Q: The target is a manganese transport regulator from Bacillota: MPHVLTGSSSMQDYLEAILDLAEKDGLVRVSDIASRLSISKPSVTQMIENLKKQELVKQEPYGPVELTGAGRELATKVRQRHRLLKKFLIDVLEVDPEIAERDACMIEHVISPQTMEKLVEFLAVFSTREGLINKD

The binder is a nanobody, numbered sequentially along its chain, and starts as: QVQLVETGGGLVQPGGSLRLSCTASGFISDYPFTTWYRQAPGKQRELVAVITSVRGVTNYTDSVRGRFTISRDNTKNMVYLQMNSLKPEDTAVYYCNVFDSDSWGQGTQVTVSS

Here is the predicted structure of the unmutated complex.
């Protein structure tokens, strides 16, 4: 199984959080990330430095955290994996939503691109069949 | 929040053709798949066709299979629905959307009438 190609599981969680916060409020601060992820501000600051070194975020001193183009691309892919996995677990497998959320969070970091693409194709077909069933 | 714009609808006779276009404020290819839906008056919105972003795998509801073709042009950030052999029962407002978006465009009206 290939290791995470463009960042660690922790990095991916941060990027997803930053993307969500940016869409909600526009400006993302270390405190917002810390609150969203339920972790200390020093831990967030350390990860932001790592993300800056990898050119996934940028931040002027004491300024807002902003995704780079590369950071946004990765964050978008991680969030899409989460949403797809959760939808599959809930809609196809009928897993309880709380369990589905927890499992989706864990699976999204380890699932291979090929497996994910096959899941996308399956879900697309499944969604079309559900539309037929709901049609008058 | 992604914003979707549908164009290409119109009034046609049975047996005619139309091509619908879908674009978005962000890149459509960033989403796992794009779907065309339609909604006739008094009915629930129904899924018509889907195309996946990575490999372009398509599927259709049975009522349109063989008559409609979904396609994409990523360089133009467009998804299309080619509708051939149109029937009166295809009359609806057509919408596109990307996976898991709550935001809907205004849609484009397709009317198939003698």
């Amino acid at each position: 199984m290939p290791h995470v190609l463009t960042g660690s599981s922790s990095m991916q969680d941060y990027l997803e959080a930053i993307l969500d916060l940016a869409e909600k409020d526009g400006l993302v601060r270390v405190s917002d990330i810390a609150s969203r992820l339920s972790i200390s501000k020093p831990s967030v600051t350390q990860m932001i430095e790592n993300l800056k070194k990898q050119e996934l975020v940028k931040q002027e001193p004491y300024g807002p955290v902003e995704l780079t183009g590369a950071g946004r691309e990765l964050a978008t892919k991680v969030r899409q994996r989460h949403r797809l996995l959760k939808k599959f677990l809930i809609d196809v497998l009928e897993v309880d939503p709380e369990i589905a959320e927890r499992d989706a969070c864990m699976i999204e970091h380890v699932i291979s691109p090929q497996t994910m693409e096959k899941l996308v194709e399956f879900l697309a077909v499944f969604s079309t069949r559900e539309g037929l069933i709901n049609k008058d | 929040q992604v914003q979707l714009v549908e164009t290409g609808g119109g009034l046609v006779q049975p047996g005619g053709s139309l091509r619908l276009s879908c674009t978005a404020s962000g890149f459509i290819s960033d989403y796992p798949f794009t779907t065309w839906y339609r909604q006739a008056p008094g009915k629930q919105r129904e899924l018509v066709a889907v195309i996946t972003s990575v490999r372009g795998v398509t599927n259709y509801t049975d009522s349109v299979r063989g008559r409609f073709t979904i396609s994409r042009d990523n360089t133009k950030n467009m998804v299309y629905l080619q509708m051939n052999s149109l029937k009166p029962e295809d009359t609806a407002v057509y919408y596109c959307n990307v996976f898991d978006s709550d935001s809907w465009g205004q849609g484009t009206q397709v009317t198939v009438s003698s």

Where does it sit?

A: Mainly on two helical stretches of the target, around Q80 to K87 and E117 to T128, near a loop carrying I133 and N134. All structures and binding effects here are computed, so they may be mistaken.

Q: With the starting design as the incumbent, how does Y31W/R55I fare?

A: It comes out far behind in the prediction. In the incumbent, Y31 in CDR1 grazes target Q80, and R55 in CDR2 forms a salt bridge with target E121, despite the like charge of nearby K118. Isoleucine cannot make that bridge, but the candidate has no reliable pose to show which swap matters.

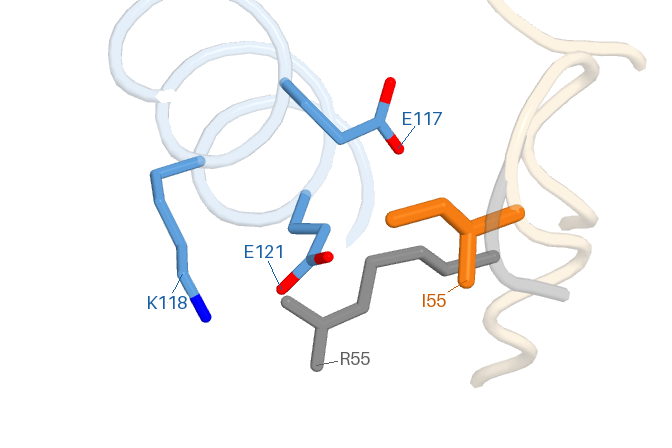
R55I beside target E117, K118 and E121, with the old side chain gray, the new one orange and target residues blue. In every panel, a dashed line is a polar contact in that particular model; the text goes by what most predictions agree on, which may be fewer bonds.

Q: What about R55W/F99L?

A: The pair is predicted to be strongly deleterious. Tryptophan gives up the charge at 55, while leucine shrinks F99, the CDR3 residue lying against target R83, L84 and K87. The placement is too uncertain to trace new contacts.

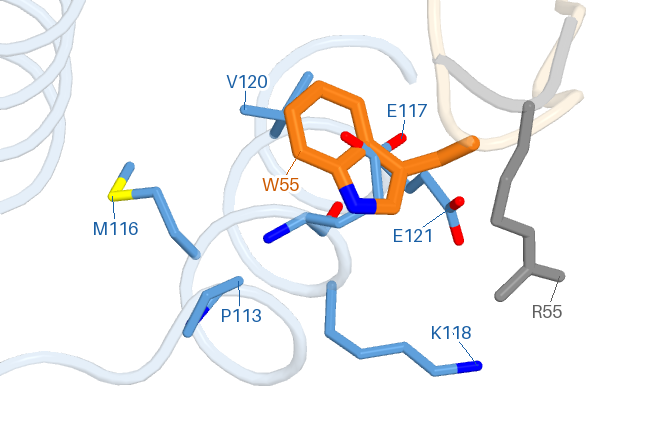
R55W, laid onto the incumbent's pose, near target E117, K118, V120 and E121.

Q: And V57T/D100N?

A: This candidate comes out behind in the prediction. T57 in CDR2 adds a hydrogen bond to target E121, and N100 in CDR3 rests on R83, which aspartate only brushed. However, binder R55 moves its salt bridge from E121 to E117, V54 leaves target E117 and N59 leaves V125. Those shifts may outweigh the gains.

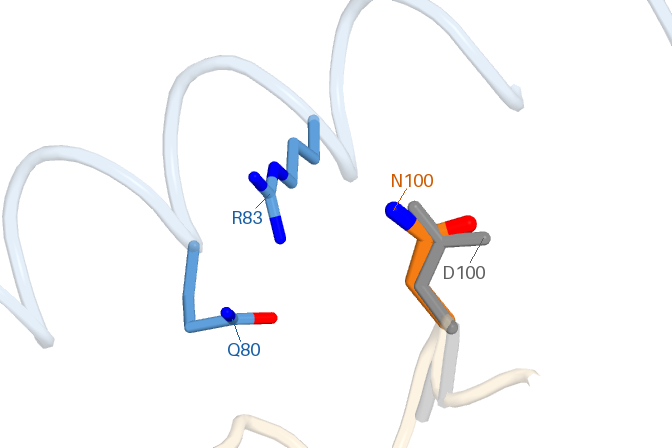
D100N with target Q80 and R83.

Q: How does T52V/F99Y do?

A: It is predicted to be very harmful. Binder T52 in CDR2 sits against target V120 and E121, and valine removes its hydroxyl. Tyrosine adds one to the ring beside target L84. Either could upset the fit, and no trustworthy pose emerges to settle it.

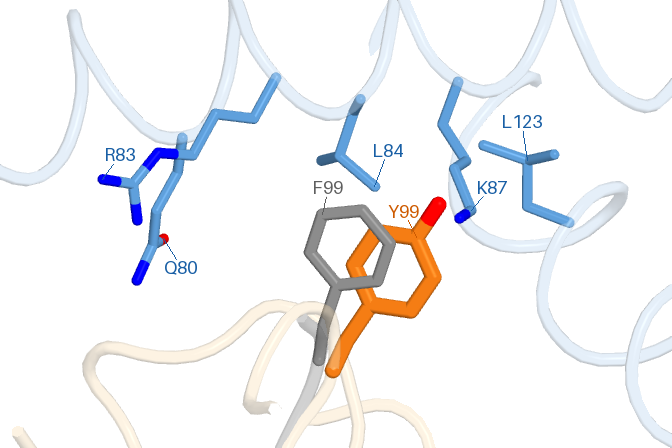
F99Y among target Q80, R83, L84, K87 and L123.

Q: What happens with V54K/D100S?

A: It comes out ahead in the prediction and becomes the incumbent. S100 hydrogen-bonds to target Q80 and R83, lies against R83 and makes a backbone hydrogen bond to N134, so a small hydroxyl seems to suit this polar spot. K54 in CDR2 touches target E117 as valine did, with a complementary charge but no modelled salt bridge. Binder F27 and D30 also reach target E73 and K77, respectively. The credit belongs to the pair.

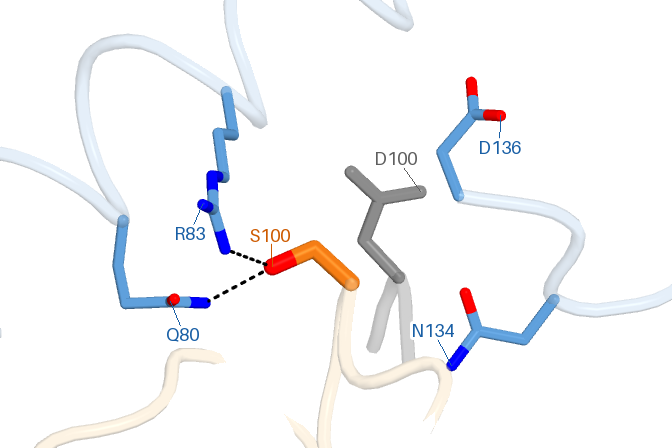
D100S with target Q80, R83, N134 and D136.

Q: Building on that, V98Q/D102N?

A: The prediction puts it behind. In CDR3, Q98 turns a glancing contact with target N134 into a backbone hydrogen bond, and N102 skims D136, where aspartate had no steady partner. These contacts do not explain the decline.

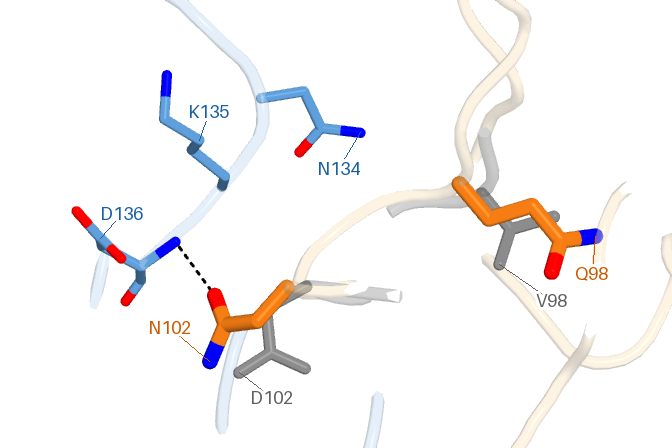
V98Q and D102N near target N134, K135 and D136.

Q: What about D30N/Y31F in CDR1?

A: Together they are predicted to be harmful. N30 removes a negative charge near target E73 and still touches T76 and K77, while F31 keeps tyrosine's contacts with T76 and Q80. Losing the hydroxyl might offset the relieved repulsion, but the contacts show no clear cause.

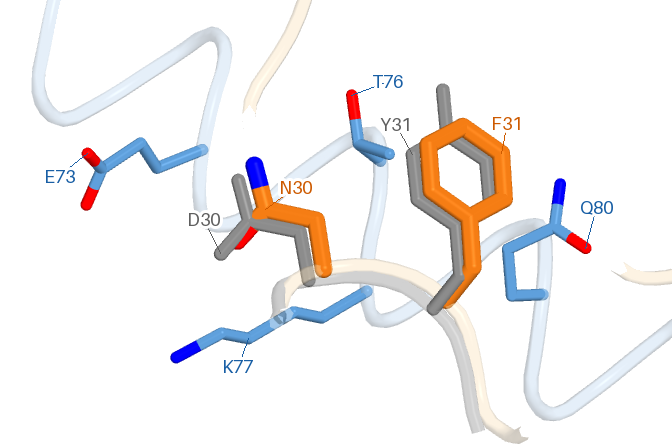
D30N and Y31F against target E73, T76, K77 and Q80.

Q: And V57F/V98I?

A: This one falls far behind in the prediction. F57 extends valine's contact with target E121 to A124 and V125, and I98 still just grazes N134. Binder S100, though, no longer lies against R83. The added bulk may disturb how the nanobody sits.

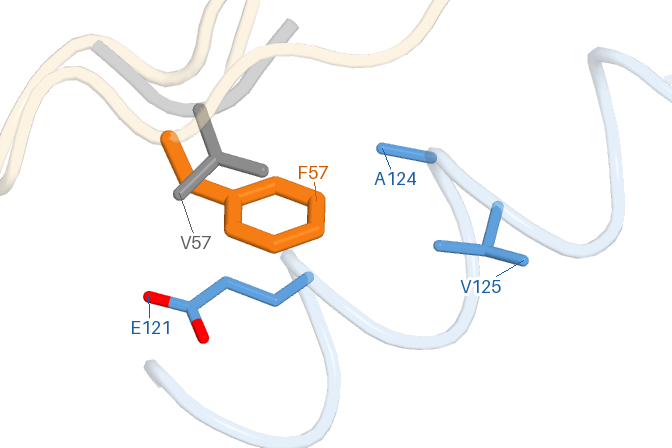
V57F with target E121, A124 and V125.

Q: How does V50T/F99S compare?

A: It is predicted to be deleterious. T50 in CDR2 keeps valine's contact with target A124, but S99 loses phenylalanine's packing on R83, L84 and K87 and its backbone hydrogen bond to Q80. The pose shifts: binder F33 reaches L84, N59 leaves T128, and S100 loses its bonds to Q80 and R83. The ring plausibly anchors CDR3.

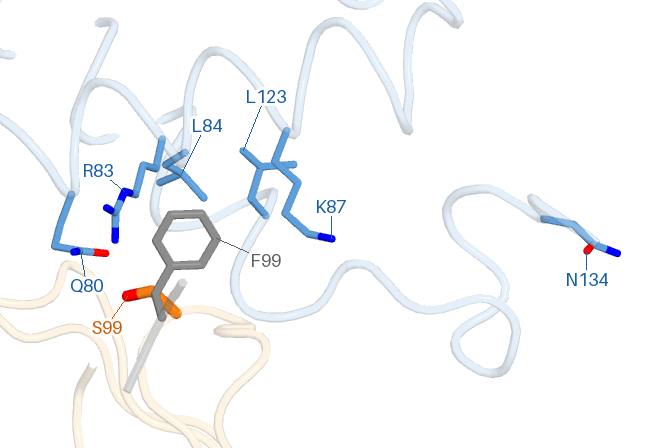
F99S among target Q80, R83, L84, K87, L123 and N134.

Q: What does K54L/S101L do?

A: The candidate comes out behind in the prediction. L54 still touches target E117, now without an opposite charge, and L101 in CDR3 brushes N134 as serine did. Binder D30 loses K77 and S100 its packing on R83, so the extra hydrophobicity brings no new partners.

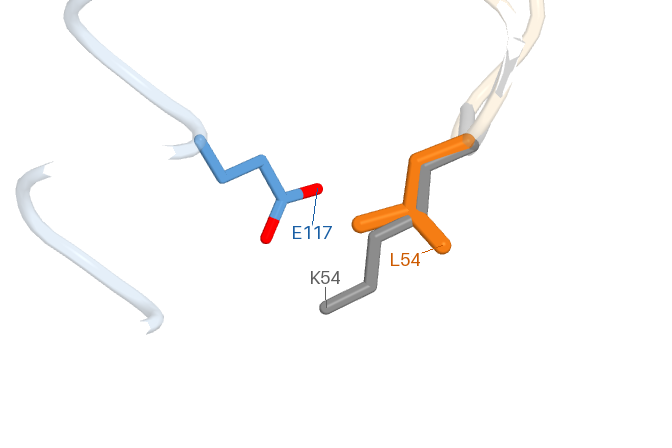
K54L beside target E117.

Q: And R55N/N97L?

A: These swaps are predicted to be harmful. N55 escapes the like charge of target K118, but trades arginine's salt bridge and its packing on E117 and E121 for a hydrogen bond to E121, probably a poor exchange. L97, at the start of CDR3, also loses a faint contact with target N134.

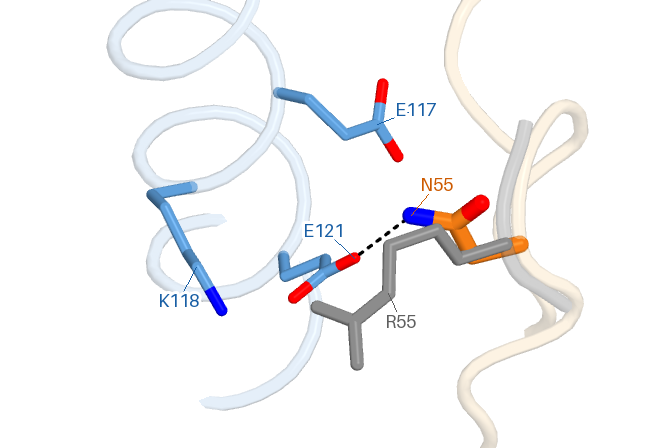
R55N with target E117, K118 and E121.

Q: What about D30F/K54M?

A: It is predicted to be neutral, so the incumbent stays. F30 removes the repulsion with target E73 and lies on E73 and T76, but gives up K77, and binder F27 loses E73. M54 keeps lysine's contact with target E117. Gains and losses may cancel.

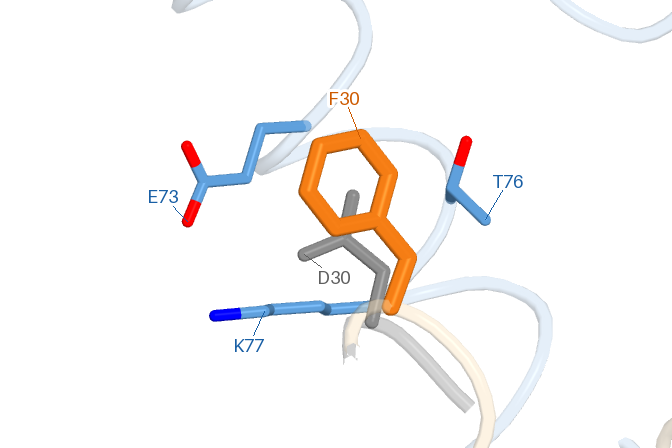
D30F with target E73, T76 and K77.

Q: How about K54F/S101D?

A: In the prediction it ends up behind. F54 touches target P2 as well as E117, but D101 loses serine's light contact with N134. In CDR1, D30 comes off target K77 and Y31 off T76, which may cost more than the ring adds.

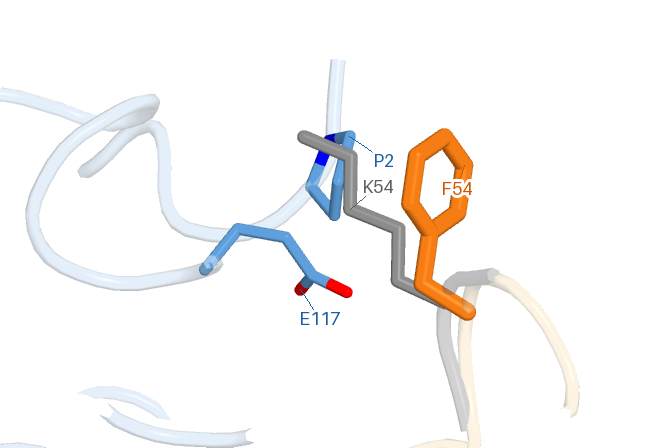
K54F with target P2 and E117.

Q: And D30L/D102N?

A: This pair is predicted to be beneficial and becomes the incumbent. L30 removes the like charge near target E73 and packs on E73, T76 and K77 together, probably using the nonpolar parts of their side chains. N102 only grazes target N134, and framework Y37 gains a contact with I133. Leucine is the likelier contributor, as D102N also appears in a candidate that trails, but neither swap is tested alone.

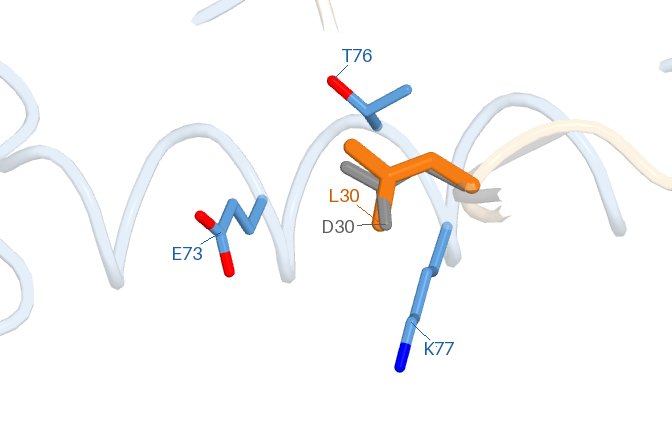
D30L against target E73, T76 and K77.

Q: From there, L30D/P32F?

A: It is predicted to be strongly harmful. D30 restores the repulsion with target E73 and loses leucine's packing. F32 in CDR1 keeps proline's contacts with target Q80, L84 and V120, adding R81, M116 and a backbone hydrogen bond to Q80, while binder N59 hydrogen-bonds to T128. The reversal at 30 may outweigh all that, or the loop may need proline's rigidity.

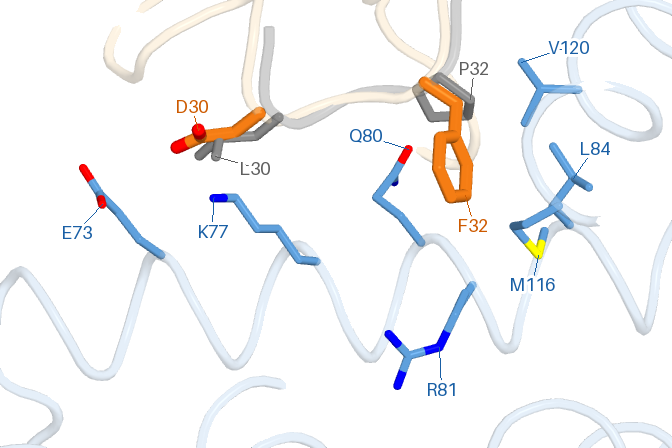
P32F and L30D near target E73, K77, Q80, R81, L84, M116 and V120.

Q: Which design is best overall?

A: The one carrying D30L/V54K/D100S/D102N. It comes out far ahead of the start in the prediction, with moderate confidence in its interface.

Its sequence is: QVQLVETGGGLVQPGGSLRLSCTASGFISLYPFTTWYRQAPGKQRELVAVITSKRGVTNYTDSVRGRFTISRDNTKNMVYLQMNSLKPEDTAVYYCNVFSSNSWGQGTQVTVSS

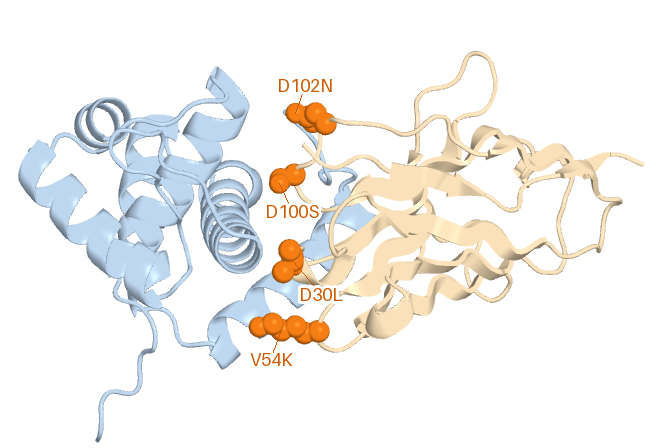
The final complex, with the target pale blue, the binder pale orange and the side chains that differ from the start as orange spheres.

Q: What does this target want from a binder?

A: The predictions favor a nonpolar core with well-placed polar groups, though paired swaps leave each residue's role an inference. The binder's core has F99 against target R83, L84 and K87, P32 against L84 and V120, and F33 and V50 against A124. Around it, they favor leucine at 30 across target E73, T76 and K77, and a small hydrogen-bonding serine at 100 for Q80 and R83. CDR2 meets the acidic E117 and E121, with R55 supplying a salt bridge and T52 and V57 packing alongside. Lysine suits 54, although methionine appears tolerable.

They argue against an acid at 30, replacing R55 or F99, and large rings at 32 or 57. Extra contacts alone do not ensure better predicted binding, especially when existing ones are lost elsewhere.